Mutating a minibinder against a type II secretion system protein

The target is a type II secretion system protein from unclassified Roseateles, possibly a single domain of it.

Target sequence: MLGLLALLGFGLSMAGPAWRDQVQRERETEWLRIGTLYAQALDSYVQSAPGSMTQPPAQLDDLLLDTRFIGVRRHLRQTYTDPLQPTLPWQLLRDEEGRIVGVFSSFEATPFLTQPPAGSRVQWRPQGSGYSRWAFVVAALPTNPSASIR

Starting binder: SVEDLKNIILDVFDEFTPKRLDKLKKELKEDEKKGKLSKKQVKSLLKKAKKQYKKKKKAMKSAFKNFNFTKEELKAILEEQKEELKSV

The predicted pose of the binder on its target:
């Protein structure tokens, strides 16, 4: 079955709401995967810092090419858009100095997720709505993640 | 000698950086072929790496001219440089 309907996960003779929910579920799975990659890349950037320069990056491109070292390093191999809104960029969490400490989606739909899945880096936040309440953040050192996120 | 150590530090830098840039170009081109990076991104990242190497070299030369490093300090700088190169 090679038609567009076959490619779209074909309970699709179904009513429109069921179709929309299935697409959102598939995008949420990718959102968890990609968001976790960004959190891990942020961790790699912070943990790799030479000497006492343990600060998060000023811009996302620093994850693609980290020039703090003579050897230059890459913490992420590609740029991703927001999987829940594929034409839009991820939103950025920044600390008071403007450094990127996490990423989140601005998608306003009610998430299917109710708690962090095992192995994910997603964290619930008291601010925002929909998916923006769920962020992927750099690990705290020491372990106090709510204090390290503003 | 002090001047010999300064020259060794600069020579190690000059030997490494073209090799790293060649390897980086291959890595970036592979990611472009796989659709992970655009041609514009590859060009921009290579330009960023080249610019940073020029900036680092100028900073080293300026420091060597404007600050009187001891032999022990230059040995420490060389060892730190070698350690950073191993982490690639």
């Amino acid at each position: 079955m090679l038609g567009l309907l076959a490619l779209l996960g074909f309970g699709l003779s179904m009513a429109g709401p069921a179709w929309r929910d299935q697409v959102q579920r598939e995008r949420e799975t990718e959102w968890l995967r990609i968001g976790t990659l960004y959190a891990q890349a942020l961790d790699s950037y912070v943990q790799s810092a030479p000497g006492s320069m343990t600060q998060p990056p000023a811009q996302l491109d620093d994850l693609l090419l980290d020039t703090r070292f003579i050897g230059v390093r890459r913490h992420l191999r590609q740029t991703y858009t927001d999987p829940l809104q594929p034409t839009l960029p991820w939103q950025l969490l920044r600390d008071e100095e403007g450094r990127i400490v996490g990423v989140f989606s601005s998608f306003e739909a009610t998430p299917f997720l109710t708690q962090p899945p095992a192995g994910s880096r997603v964290q619930w936040r008291p601010q925002g709505s929909g998916y923006s309440r769920w962020a992927f953040v750099v690990a705290a050192l020491p372990t106090n993640p709510s204090a390290s996120i503003r | 000698s002090v001047e010999d150590l300064k020259n060794i530090i600069l020579d190690v830098f000059d030997e490494f950086t073209p090799k790293r840039l060649d390897k980086l170009k291959k890595e970036l081109k592979e990611d472009e072929k796989k659709g992970k990076l655009s041609k514009k991104q590859v060009k921009s990242l290579l330009k960023k790496a080249k610019k940073q190497y020029k900036k680092k070299k100028k900073a080293m030369k300026s420091a060597f001219k404007n600050f009187n490093f001891t032999k022990e300090e230059l040995k420490a700088i060389l060892e730190e440089q070698k350690e950073e190169l191993k982490s690639v």

Every structure and outcome here is a computed prediction, and no binding has been measured.

1. The starting binder, our first template, receives p.Phe16Tyr and p.Lys56Arg. Phe16 in helix 1 rests against target Ile70 and Gly71, while Lys56 in helix 2 hydrogen-bonds to the target's Thr67 backbone. Predicted affinity improves, and this variant becomes the template. Tyr16 makes no lasting contact, but Arg56 adds a bond to the target's Arg68 backbone and touches Ile70. That extra reach may help, though neither mutation is tested alone.

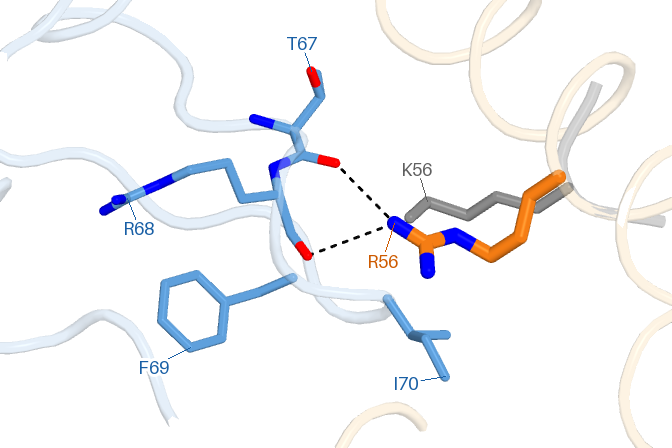
Close-up of p.Lys56Arg, with the old side chain gray, the new one orange, and target Thr67, Arg68, Phe69 and Ile70 blue. In every panel, a dashed line is a polar contact in that particular model; some don't hold up in repeat predictions, and the text doesn't count them.

2. This variant combines p.Asp31Glu, p.Lys36Met and p.Leu37Lys. Asp31 in helix 1 forms a salt bridge with target Arg74; in the following loop, Lys36 touches target Gln78 and Leu37 grazes Leu64, Arg74, Arg77 and Gln78. Predicted affinity stands far below the template's. No reliable complex emerges, perhaps because Lys37 brings positive charge near the target's arginines.

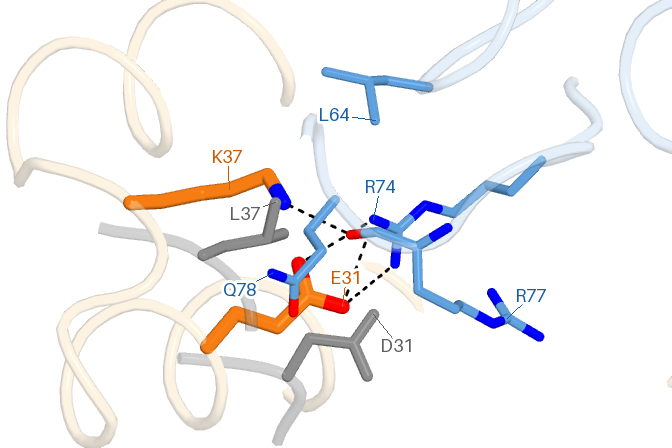
Close-up of p.Leu37Lys and p.Asp31Glu with target Leu64, Arg74, Arg77 and Gln78.

3. Next, p.Arg56Glu replaces the arginine that bonds to the backbone of target Thr67 and Arg68. It leaves a much weaker predicted binder. Glu56 still touches target Ile70 but bonds to the Gly71 backbone instead, and binder Tyr53 loses its hold on Ile70. Glutamate cannot donate hydrogen bonds to backbone carbonyls, which probably forces the rearrangement.

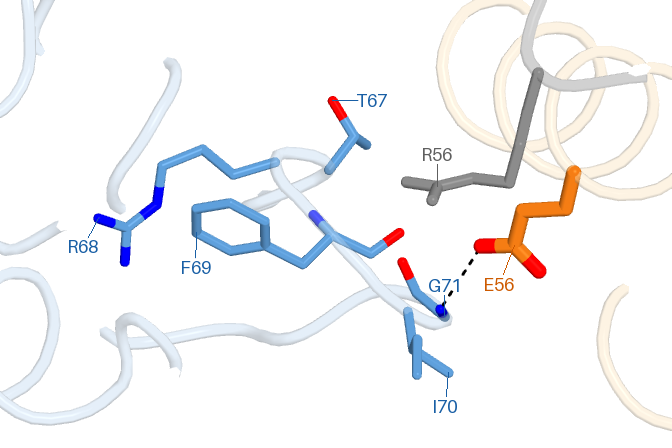
Close-up of p.Arg56Glu with target Thr67 through Gly71.

4. The mutations p.Leu45Lys, p.Leu85Asp and p.Val88Lys alter helix 2 and the binder's C-terminal end. Leu45 lies against target Leu64 and Leu65, Leu85 against Ile70, and Val88 against Gly71. With these changes, affinity is expected to fall steeply. The binder cannot be placed with confidence, plausibly because burying charges at nonpolar contacts is costly.

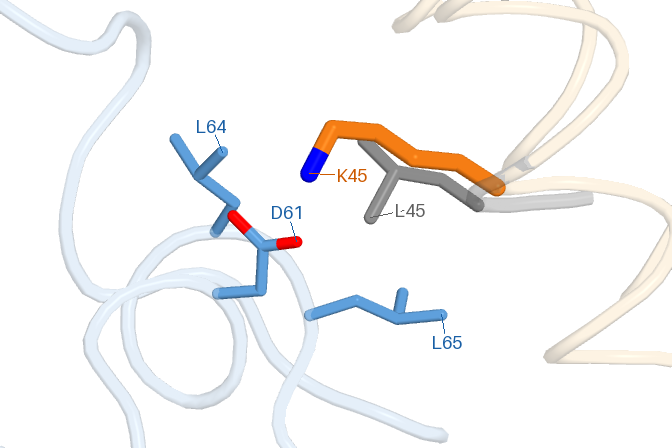
Close-up of p.Leu45Lys, overlaid on the template's pose, with target Asp61, Leu64 and Leu65.

5. In helix 2, p.Ala49Asp changes a residue that only brushes target Leu65. The variant's affinity is estimated to be lower than the template's. Asp49 now presses against Leu65, while binder Leu45 and Lys48 lose their packing there. A carboxylate seems a poor exchange for those contacts with a leucine.

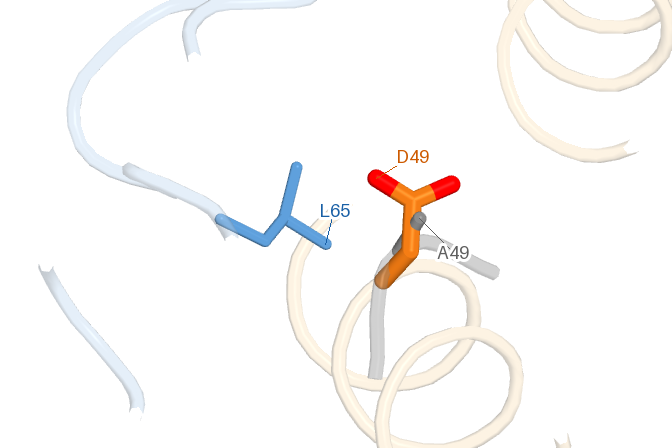
Close-up of p.Ala49Asp with target Leu65.

6. Here p.Asp31Tyr accompanies p.Ala49Tyr, changing the salt-bridge partner of target Arg74 and the alanine beside target Leu65. With both included, the binder is predicted to underperform the template by far. No dependable pose results. The lost charge, crowding by a large ring, or both could be responsible.

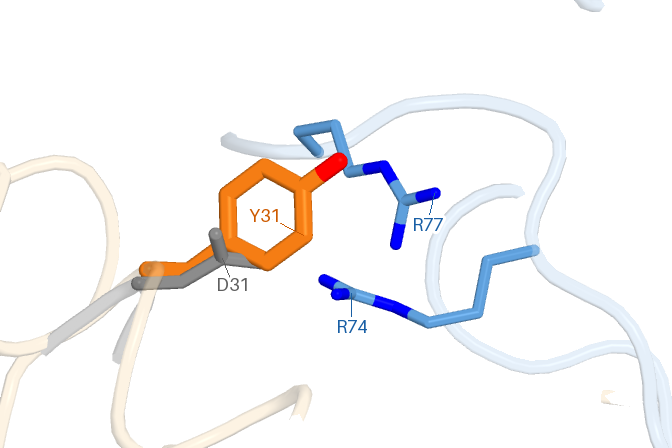
Close-up of p.Asp31Tyr, overlaid on the template's pose, with target Arg74 and Arg77.

7. This variant carries p.Pro18Asp, p.Leu28Phe and p.Tyr53Phe. In helix 1, Pro18 has no regular target contact and Leu28 leans on target Arg74; Tyr53 in helix 2 touches target Ile70 and bonds to its backbone. Predicted affinity worsens sharply, and the binding position becomes uncertain. Phe53 lacks the hydroxyl for that bond, one possible cause among these changes.

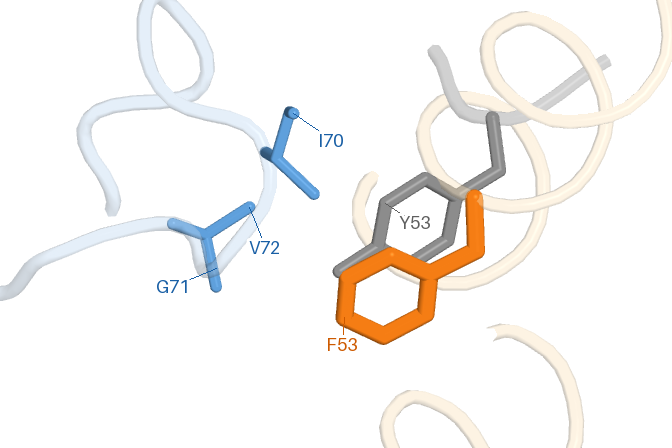
Close-up of p.Tyr53Phe with target Ile70, Gly71 and Val72.

8. Now p.Lys36Glu and p.Arg56His replace the lysine touching target Gln78 and the arginine bonded to the target's Thr67 and Arg68 backbone. Modelled affinity stands well below the template's. Glu36 gains a salt bridge with target Arg77, but His56 keeps only the Ile70 contact, and binder Gln81 and Leu85 slip off Ile70. Histidine may be too short for the backbone bonds, and the new charge pair evidently does not compensate.

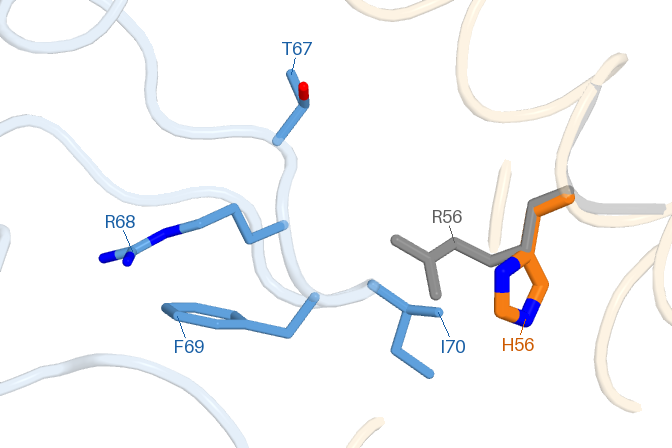
Close-up of p.Arg56His with target Thr67 through Ile70.

9. The mutations p.Glu84Asp, p.Leu85Val and p.Val88Ala shorten side chains at the end of helix 3 and just beyond, which meet target Arg73, Ile70 and Gly71 respectively. They leave a considerably weaker predicted binder. Asp84 trades the Arg73 salt bridge for contacts with Ile70 and Gly71, while Val85 and Ala88 lose touch with the target. Side-chain length appears to matter here.

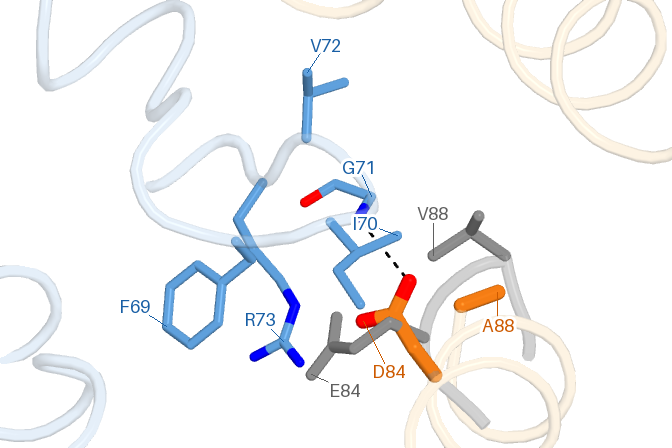
Close-up of p.Glu84Asp and p.Val88Ala with target Phe69 through Arg73.

10. In helix 1, p.Arg20Gln joins p.Leu28Phe. Arg20 bonds to the backbone of target Gly71 and Val72, and Leu28 touches target Arg74. Affinity is expected to drop greatly, with no trustworthy complex to inspect. Glutamine may not reach the backbone, although Phe28, shared with variant 7, is also suspect.

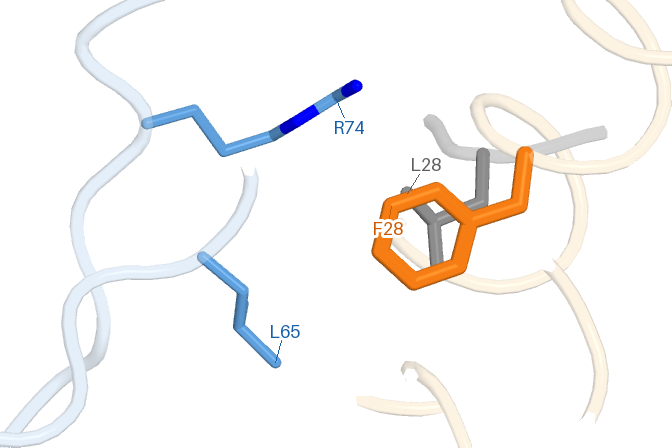
Close-up of p.Leu28Phe with target Leu65 and Arg74.

11. The mutation p.Phe67Gly removes a binder loop side chain that has no persistent target contact. Affinity is estimated to be higher than the template's, so this variant takes over. Gly67 also stays clear of the target, while binder Leu37 settles against target Leu64. A more flexible loop might let the helices adjust, but the contacts give no firm explanation.

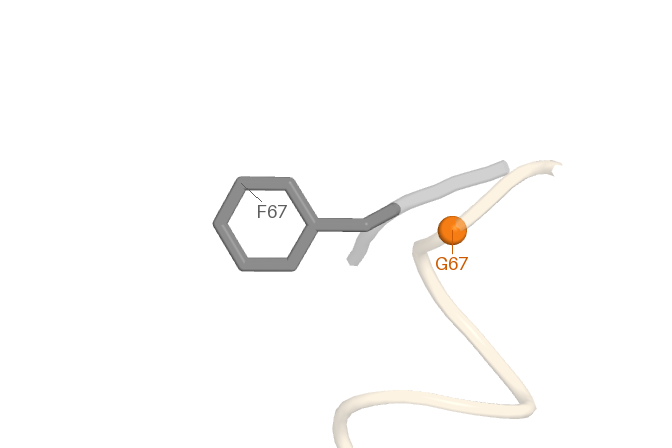
Close-up of p.Phe67Gly, with no target residue near enough to draw.

12. This variant brings p.Gln52Ala, p.Arg56Lys and p.Phe69Met. In helix 2, Gln52 touches target Thr67 and Arg56 bonds to the Thr67 and Arg68 backbone; the binder's own Phe69 lies in a loop without regular target contact. With these included, the binder is predicted to outbind the template, and replaces it. Ala52 still touches Thr67, Lys56 keeps the Thr67 bond and Ile70 contact, and Met69 stays off the target. The contacts do not explain the gain, but the Arg68 bond appears dispensable.

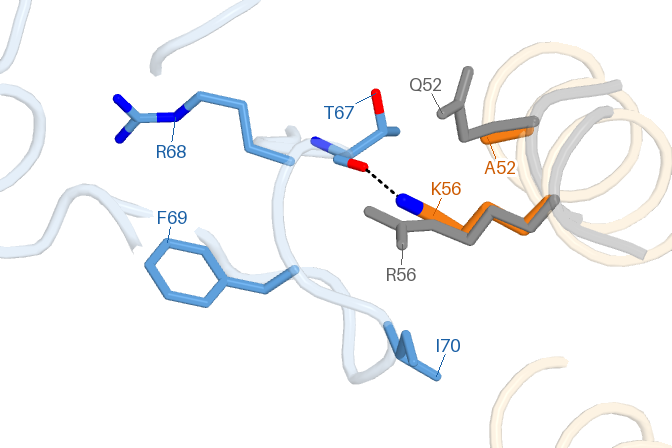
Close-up of p.Arg56Lys and p.Gln52Ala with target Thr67 through Ile70.

13. Next come p.Lys25Glu, at a helix 1 position with no stable target contact, and p.Ala52Gln, beside target Thr67. Predicted affinity worsens. Glu25 remains out of contact and Gln52 touches Thr67 as alanine did. Alanine's strong helix preference might favor it, but the charge reversal at position 25 could equally be responsible.

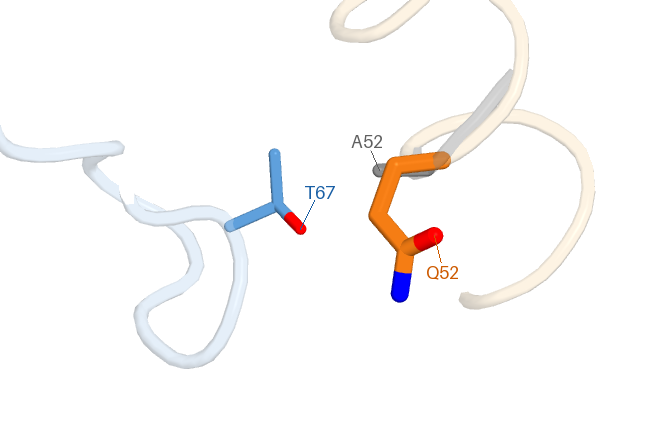
Close-up of p.Ala52Gln with target Thr67.

14. The pair p.Leu45Ile and p.Glu84Met alters the leucine against target Leu64 and Leu65 and the glutamate that touches target Phe69 and pairs with Arg73. Computed affinity stands far below the template's. Ile45 keeps its partners, whereas Met84 shifts to target Ile70 and Gly71, and binder Tyr53 stops packing against Ile70. The missing salt bridge is a likely contributor, as in variant 9.

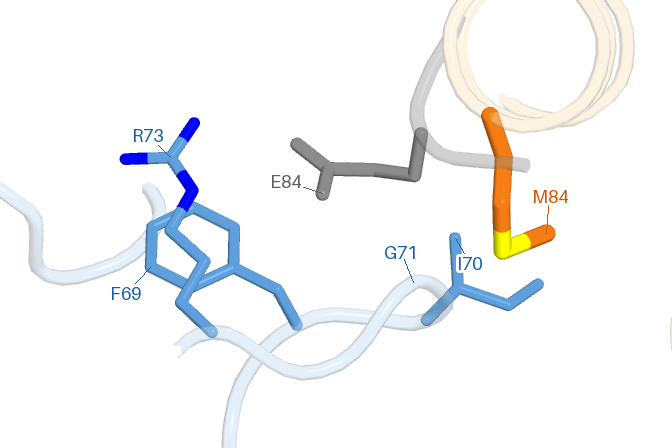
Close-up of p.Glu84Met with target Phe69, Ile70, Gly71 and Arg73.

15. In helix 2, p.Lys48Pro replaces a lysine that forms a salt bridge with target Asp62, bonds to the Leu65 backbone, and lies along Leu65 and Thr67. It leaves a far weaker predicted binder, with no credible pose. Proline offers neither charge nor a hydrogen-bond donor, and probably disrupts the helix too.

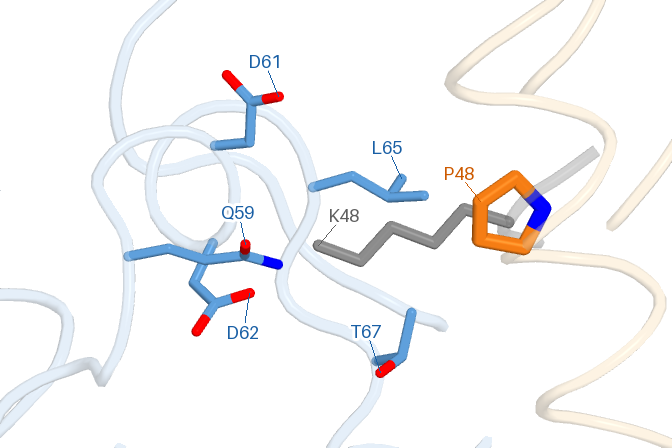
Close-up of p.Lys48Pro with target Asp62, Leu65, Thr67 and nearby residues.

16. The mutation p.Ala52Gly removes the binder methyl group that meets target Thr67. Affinity is expected to decrease. Gly52 hardly reaches Thr67, and glycine tends to loosen helices, so both packing and stability may suffer.

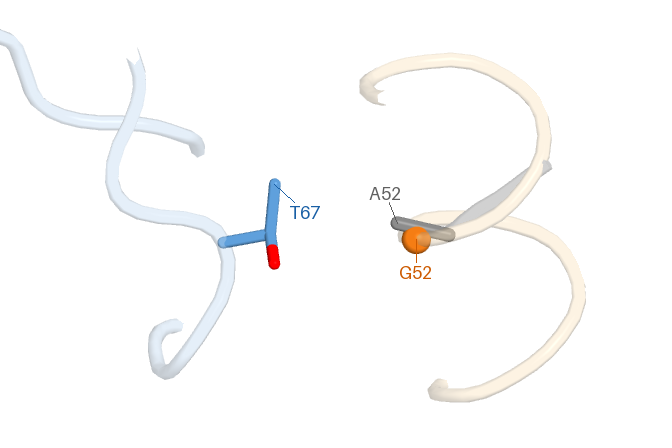
Close-up of p.Ala52Gly with target Thr67.

17. Together, p.Lys48Glu and p.Lys56Asn replace the lysines that hold target Asp62 and the backbone of Leu65 and Thr67. The variant's affinity is estimated to be much lower than the template's. Glu48 merely skims Leu65, and Asn56 bonds to the target's Ile70 backbone instead of Thr67. Repulsion from Asp62 and asparagine's short reach may both contribute.

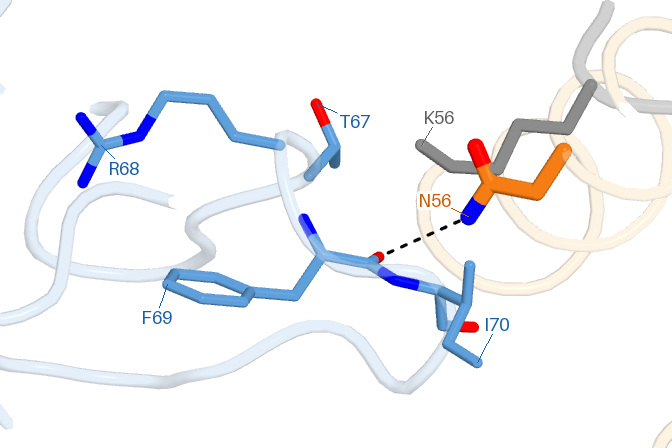
Close-up of p.Lys56Asn with target Thr67 through Ile70.

18. The mutation p.Lys48Phe puts an aromatic ring in place of the lysine contacting target Asp62, Leu65 and Thr67. With it included, the binder is predicted to underperform the template. Phe48 retains only the Thr67 contact. The loss is smaller than with proline, perhaps because the helix survives, but nonpolar bulk apparently cannot replace lysine's polar bonds.

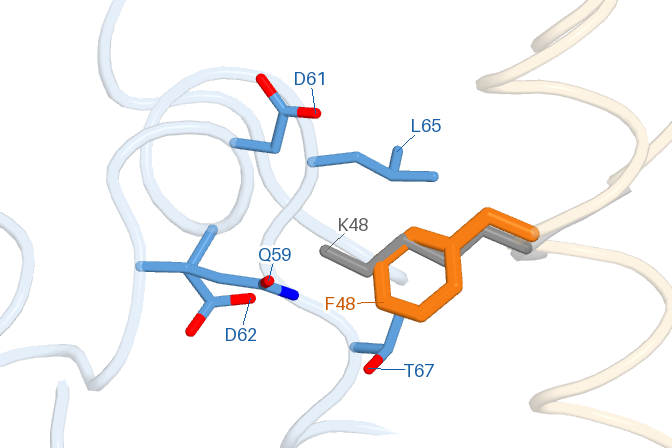
Close-up of p.Lys48Phe with target Asp62, Leu65, Thr67 and nearby residues.

The best design overall is variant 12, with a confidently modelled interface and far better predicted binding than the start. It carries p.Phe16Tyr, p.Gln52Ala, p.Phe67Gly and p.Phe69Met, with position 56 back to lysine.

Final binder: SVEDLKNIILDVFDEYTPKRLDKLKKELKEDEKKGKLSKKQVKSLLKKAKKAYKKKKKAMKSAFKNGNMTKEELKAILEEQKEELKSV

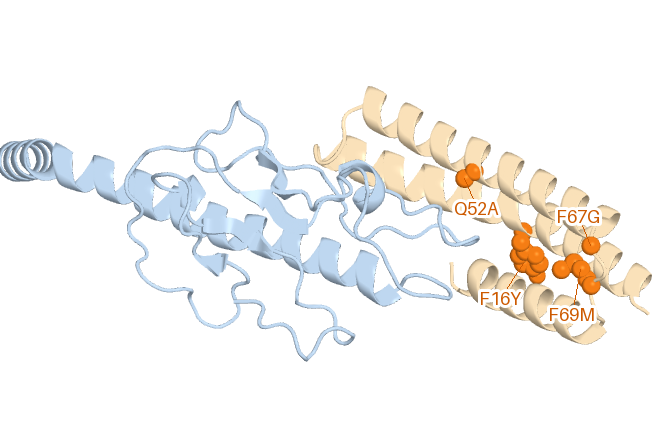
The final complex, with the target pale blue, the binder pale orange, and side chains that differ from the start as orange spheres.

Against this target, the predictions favor long, positive side chains that donate hydrogen bonds to its backbone: binder Lys48, which also pairs with target Asp62, lysine or arginine at 56, and probably Arg20. They also favor keeping binder Asp31 and Glu84 opposite target Arg74 and Arg73. Binder Phe13, Tyr53 and Leu85 surround target Ile70, while binder Leu24 and Leu45 cover target Leu65 and Val88 meets Gly71. Alanine suits binder positions 49 and 52, and glycine suits loop position 67. Many of these preferences rest on combined mutations and remain tentative. The predictions disfavor charges at nonpolar contacts, shortened side chains at the binder's C-terminal end, acids at 49 or 56, and proline at 48 or glycine at 52 within helix 2.